# Designing a minibinder for a BadM/Rrf2 family regulator

The target is a BadM/Rrf2 family transcriptional regulator from Actinomycetes.

Target sequence: MHITAKADYAVRTLLELAASADAPGKAEALAAAQNIPHKFLESVLSDLRRADLLRSRRGPDGGYWLARPAAEISVADVIRAVEGPLASVRGQRPEDVDYPGPAKPLQLVWLAVRANMRAVLEGVSLADIVADDIPPFIAELTADPAAWTRR

Starting binder: SEEAEEAFFRQMEKRNAAFRKRLRAAEGKLSKEEVEAAKAKNFAEMNEMYERFEKQERLREARERRQ

Predicted structure:
Amino acid sequence: MHITAKADYAVRTLLELAASADAPGKAEALAAAQNIPHKFLESVLSDLRRADLLRSRRGPDGGYWLARPAAEISVADVIRAVEGPLASVRGQRPEDVDYPGPAKPLQLVWLAVRANMRAVLEGVSLADIVADDIPPFIAELTADPAAWTRR
Amino acid sequence: SEEAEEAFFRQMEKRNAAFRKRLRAAEGKLSKEEVEAAKAKNFAEMNEMYERFEKQERLREARERRQ
């Protein structure tokens, strides 16, 4: 389970827009700010627009802006917009897997993984991150030194 | 492919980390203008790398369609 380049860049791009909401963000400036290749960012912006997370307007006064308030967009919303459902099991939703024999209870493990991913990722908005106001449950999880250990 | 794309960005992130380390090592030795120029050059090189990667992927996909 990993966060893809597309998902990582999508969240960072929307954070740039959230932090500078006074004017539309230019694609070139967003790319430079987060060190994203221009052509890859075009793909990211297209997916985000299709998912109704941002708007765009052509012209010299145009650019990109959030389609909804940053407080109403969770990290999970962004990941789903570019990668689809959280915790997919080889293209299936966890509730749809049906394993034979001793593997049957493994479905519950996948469901629990998705539940924990949702608890973290749906609990953090773009506004929380921009304000550096990380929810207490995230602060508690990351206060444990074990969270920082490589394995 | 998704695998090739993730490998490209892993390598690019390693390159960018090395670049940031070099900038920190040169702290105090470079003017503000020189730092910004180095960042702009690194960014331009990254865009060139991505375009070459994308071209290679298009060529690979074309060959697979003929097999």

All structures and binding outcomes here are computed predictions, not measurements.

## Around target H38, K39 and Y9

N47, on binder helix 2, rests against target H38 and hydrogen-bonds to its backbone. Would N47D be a step backward for this binder?

Result: No, a predicted step forward, and this variant becomes the running best. D47 keeps those contacts and adds a hydrogen bond to the histidine side chain, while binder F43 gains contact with target I36. A carboxylate is a good acceptor for a histidine NH, which may explain the gain in this setting.

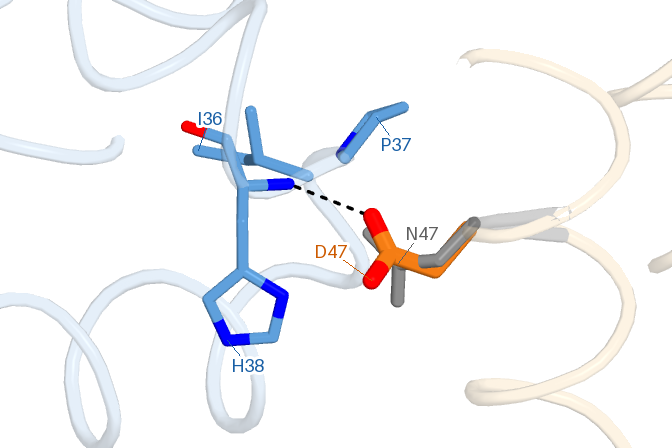
N47D beside target I36, P37 and H38, with the old side chain gray, the new one orange and target residues blue. Each close-up shows one of several predicted models, with close polar atoms joined by dashes; the discussion ignores those that don't recur across predictions.

Binder E51, on helix 2, lies against target K39. Is E51I likely to strengthen binding?

Result: No, the prediction is neutral, and E51 stays. I51 makes no lasting contact with the target, suggesting that touching the lysine from here contributes little.

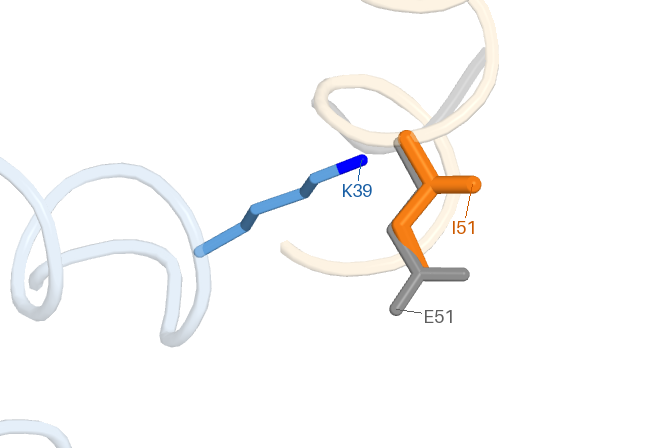
E51I beside target K39.

On binder helix 1, E2 sits near the like-charged target E83, E6 touches target T4 and hydrogen-bonds to the backbone of target A5, and E13 grazes target Y9. Does a variant combining E2R, E6N and E13F outperform the running best?

Result: No, it is predicted to underperform badly and is dropped. It cannot be placed reliably on the target, so its contacts are unknown. Shortening residue 6 or removing the polar group at 13 could outweigh any relief of charge repulsion, but neither is tested alone.

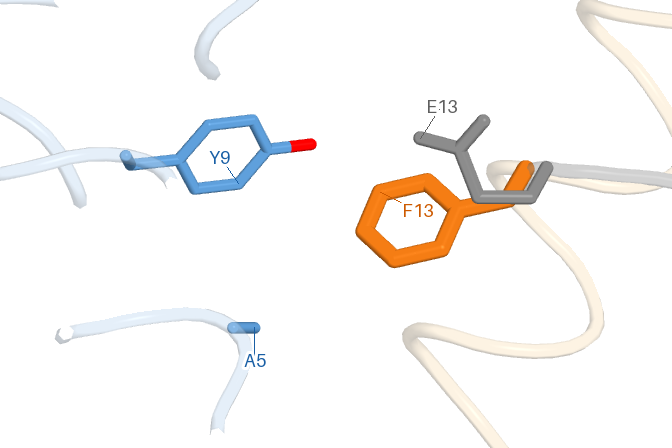
E13F near target A5 and Y9, overlaid on the earlier design's pose.

## Helix 2 along the target's N35–F40 loop

Binder D47 hydrogen-bonds to both the backbone and side chain of target H38. Would D47L set the binder back?

Result: Yes, predicted binding worsens sharply, and D47 stays. No dependable binding arrangement emerges. Leucine is similar in size, but its side chain cannot hydrogen-bond, so it probably leaves the target backbone without a polar partner.

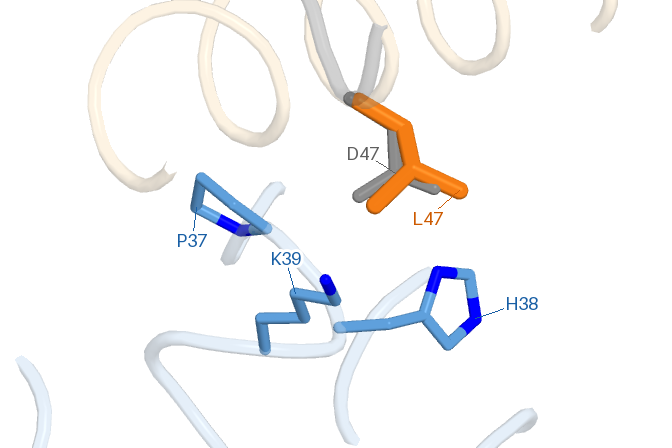
D47L near target P37, H38 and K39, overlaid on the earlier design's pose.

Binder Y50 lies across target P37, K39 and F40. Is Y50S likely to tighten binding?

Result: No, it is expected to weaken binding greatly and is set aside. The binder's placement becomes uncertain. Serine is presumably too small to cover the surface formed by the proline, the lysine's carbon chain and the phenyl ring.

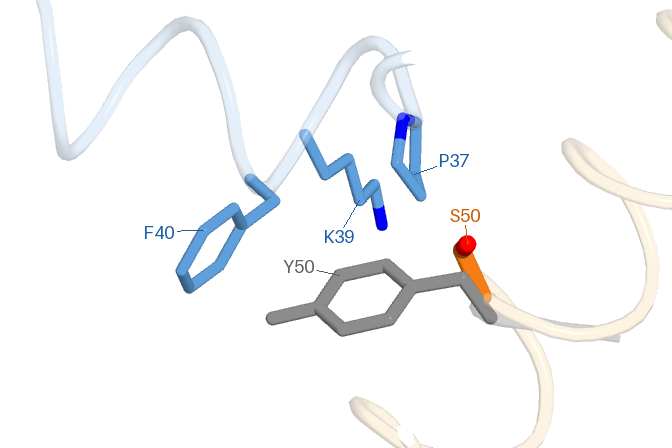
Y50S near target P37, K39 and F40, overlaid on the earlier design's pose.

Binder M46 rests on target N35 and P37, while binder E13 and E54 just brush target Y9 and K39, respectively. Is it correct that a variant with E13Q, M46R and E54D outperforms the running best?

Result: Incorrect; it falls far behind in the prediction and is not kept. Its position on the target is unresolved. A long, charged arginine may fit poorly beside the proline, although either other replacement could share the blame.

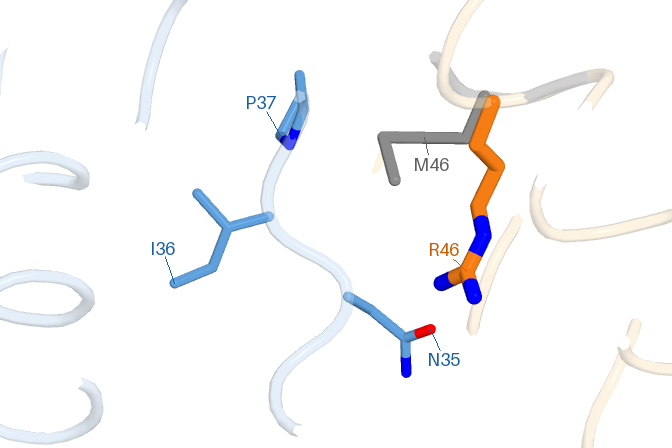
M46R near target N35, I36 and P37, overlaid on the earlier design's pose.

Would M46W, replacing only that methionine against target N35 and P37, be a step backward?

Result: Yes, modelled binding worsens, so the running best stands. W46 touches target P37 but loses target N35. The bulky, rigid indole probably fits this space less easily than a flexible chain.

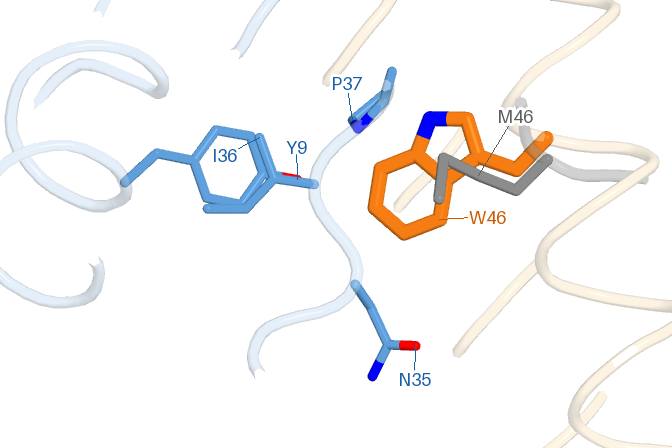
M46W beside target Y9, N35, I36 and P37.

Is Y50H, which sets a smaller ring where the tyrosine meets target P37, K39 and F40, likely to strengthen binding?

Result: No, it is predicted to weaken it, and Y50 stays. H50 still meets target P37 and F40, but both it and binder E51 lose their packing against target K39. The penalty is milder than with serine, suggesting that a small ring does part of a larger one's job.

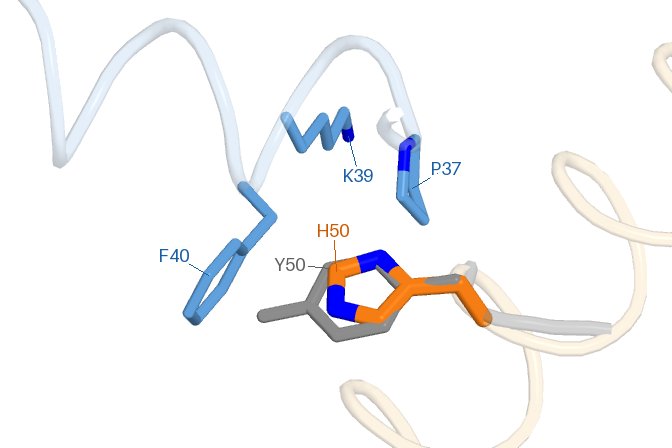
Y50H beside target P37, K39 and F40.

Binder F43 nestles between A31 and A32 of a target helix and N35, I36 and H38 of the adjoining loop. Does the F43Y variant outperform the running best?

Result: No, computed performance is on par, and F43 is retained. Y43 hydrogen-bonds to the backbone of target I36 and H38, and binder E13 gains a hydrogen bond to target Y9. However, binder D47 loses its hold on the target H38 side chain, so gains and losses may cancel.

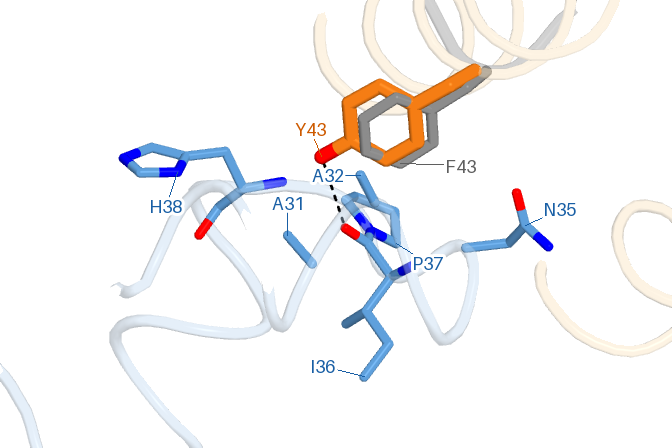
F43Y beside target A31, A32 and N35 through H38.

Binder F43, D47 and Y50 together span target A31, A32 and the loop from N35 to F40. Would combining F43M, D47T and Y50R be a step backward?

Result: Yes, a large one in predicted binding, and the variant is discarded. No trustworthy complex is obtained. Removing aromatic rings while altering the partner of target H38 plausibly undermines this whole face, though the individual effects cannot be separated.

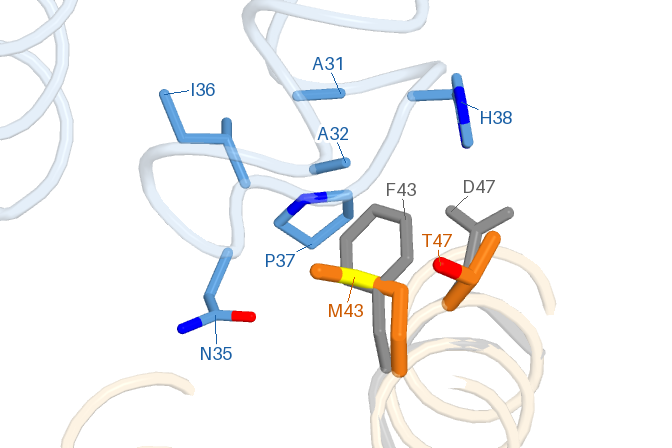
F43M and D47T near target A31, A32 and N35 through H38, overlaid on the earlier design's pose.

## Helix 1 and its target neighbours

Binder E2 sits close to another negative charge, target E83. Is E2M likely to strengthen binding?

Result: No, it is expected to be neutral and is not carried forward. M2 only skims target E83. The repulsion it removes was probably minor.

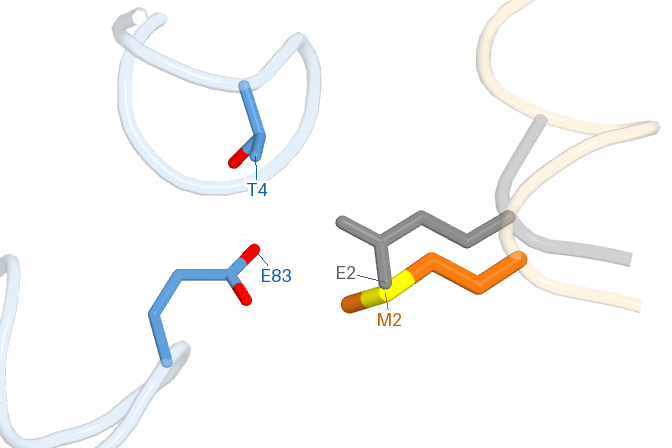
E2M beside target T4 and E83.

In the running best, M12 on helix 1 has no consistent contact with the target. Is it correct that the M12Y variant binds better?

Result: Correct; it is predicted to do so and becomes the running best. Y12 lies against target N35 and P37 and hydrogen-bonds to the N35 backbone, while binder E13 gains a hydrogen bond to target Y9. Tyrosine seems to suit this gap by offering a ring to the proline and a hydroxyl to the backbone.

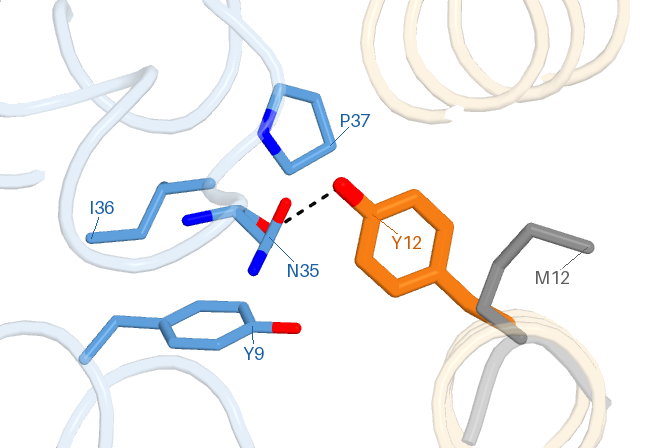
M12Y beside target Y9, N35, I36 and P37.

Binder E6 holds target T4 and the A5 backbone, binder E13 hydrogen-bonds to target Y9, and binder E51 now forms a salt bridge with target K39. Would E6G, E13I and E51Q together set the binder back?

Result: Yes, computed binding is far worse, and the glutamates stay. The variant finds no reliable position on the target. Losing polar links on both helices is a plausible cause, but no single replacement can be blamed.

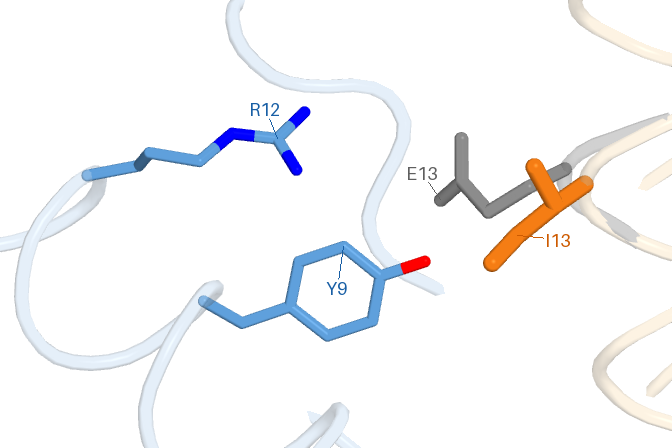
E13I near target Y9 and R12, overlaid on the earlier design's pose.

Binder Y12 touches target N35 and P37 and hydrogen-bonds to the N35 backbone. Is Y12F likely to improve binding?

Result: No, predicted binding weakens, so Y12 remains. F12 keeps target P37 but loses both the hydrogen bond and the packing at target N35. Since only the hydroxyl is removed, that group appears to be an important part of tyrosine's advantage.

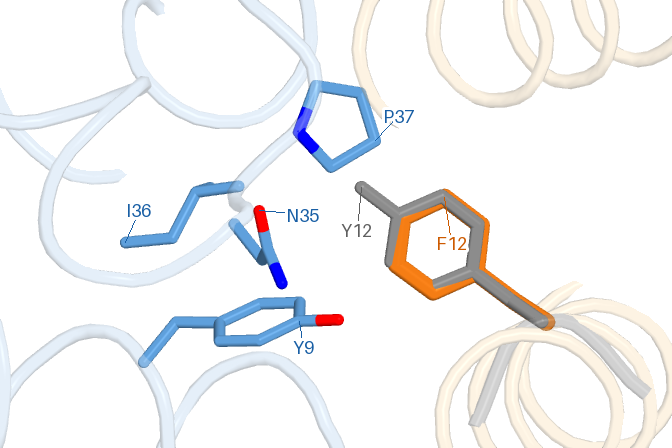
Y12F beside target Y9, N35, I36 and P37.

## Where both helices meet the target loop

On helix 1, binder F9 sits among target A5, Y9, P37 and F40, and binder N16 grazes target N35. On helix 2, F43 covers target A31, A32 and the nearby loop. Does a variant with F9R, N16S and F43S outperform the running best?

Result: No, it is predicted to do far worse and is dropped. Its placement is too uncertain to assign contacts. Exchanging phenyl rings for charged or small polar groups probably strips away nonpolar packing, though each replacement's share is unknown.

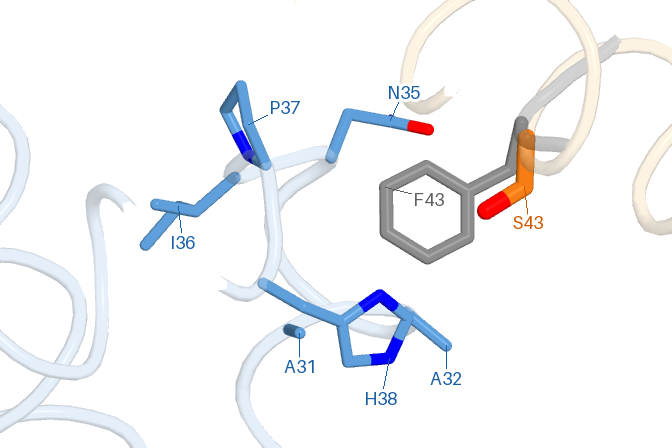
F43S near target A31, A32 and N35 through H38, overlaid on the earlier design's pose.

Binder D47 still hydrogen-bonds to the backbone and side chain of target H38. With binder Y12 now present, would the reversal D47N be a step backward?

Result: No, the prediction is more like standing still, and the running best is unchanged. N47 keeps the backbone bond and the packing but loses the side-chain bond, and binder E51 loses its salt bridge to target K39. The contacts do not explain why aspartate's earlier advantage fades here.

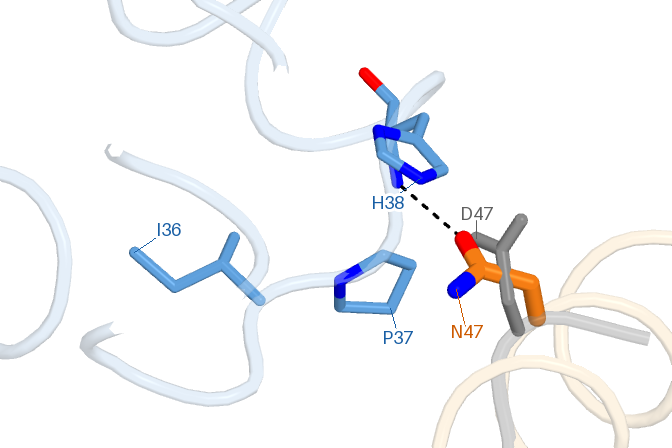
D47N beside target I36, P37 and H38.

Binder E6 engages target T4 and A5, binder Y12 engages target N35 and P37, and binder F43 spans target A31, A32, N35, I36 and H38. Are E6Y, Y12L and F43I together likely to strengthen binding?

Result: No, they are expected to weaken it and are not kept. Y6 touches only target H2, L12 only target P37, and I43 only target A32, while binder E5 loses target F40. Binder E13 gains a salt bridge to target R12, and binder N16 and M46 settle against target N35. These gains apparently cannot repay the lost backbone bonds and ring packing.

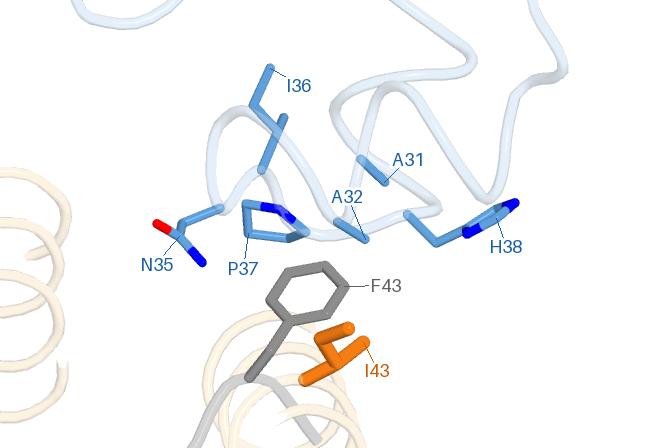
F43I beside target A31, A32 and N35 through H38.

In the running best, N42 and M46 on helix 2 make no lasting target contact, while D47 holds target H38. Is it correct that a variant with N42H, M46G and D47N outperforms it?

Result: Correct; predicted binding improves, and this variant becomes the running best. H42 brushes target N35, G46 has no regular partner, and N47 keeps only the bond to the target H38 backbone. Binder E6 gains a hydrogen bond to target H2, and binder E13 presses against target Y9 and forms a salt bridge with target R12. Binder F43 loses target N35, I36 and H38. Less bulk at position 46 might let helix 1 settle closer, but no single replacement can take the credit.

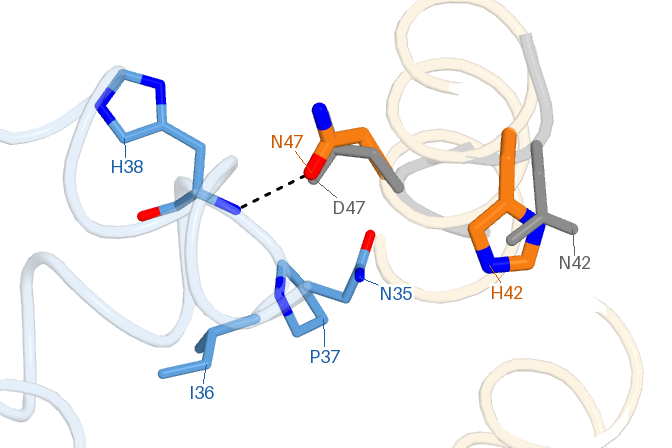
D47N and N42H beside target N35, I36, P37 and H38.

## The whole interface

The best design overall carries M12Y, N42H and M46G, with position 47 back at asparagine. It is predicted to bind far better than the start, and its interface is modelled with confidence.

Final binder: SEEAEEAFFRQYEKRNAAFRKRLRAAEGKLSKEEVEAAKAKHFAEGNEMYERFEKQERLREARERRQ

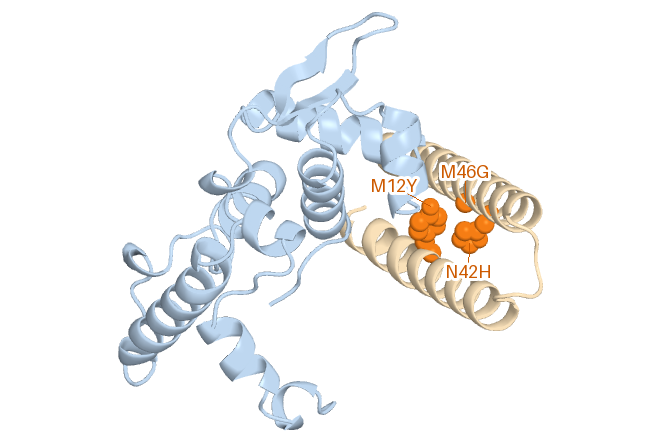
The whole final complex, with the target pale blue, the binder pale orange and side chains that differ from the start as orange spheres.

The predictions favor aromatic side chains around target P37 and F40. Tyrosine at binder position 50 does better than histidine and much better than serine. Tyrosine also suits binder position 12, where its hydroxyl reaches the target N35 backbone. Binder position 43 accepts phenylalanine or tyrosine against target A31 and A32. Binder F9 looks central as well, although it is never replaced alone.

They also favor polar partners around those rings. Binder position 47 takes asparagine or aspartate to bond with the target H38 backbone. Glutamate at binder position 6 meets target H2, T4 and A5, and glutamate at 13 meets target Y9 and R12, though support for both comes only from contacts and combined replacements. Binder positions 2 and 51 tolerate the nonpolar replacements tried there singly.

In the binder, the predictions argue against leucine at 47, tryptophan at 46, a smaller side chain at 50 and loss of the hydroxyl at 12, and against removing several aromatic or polar anchors at once.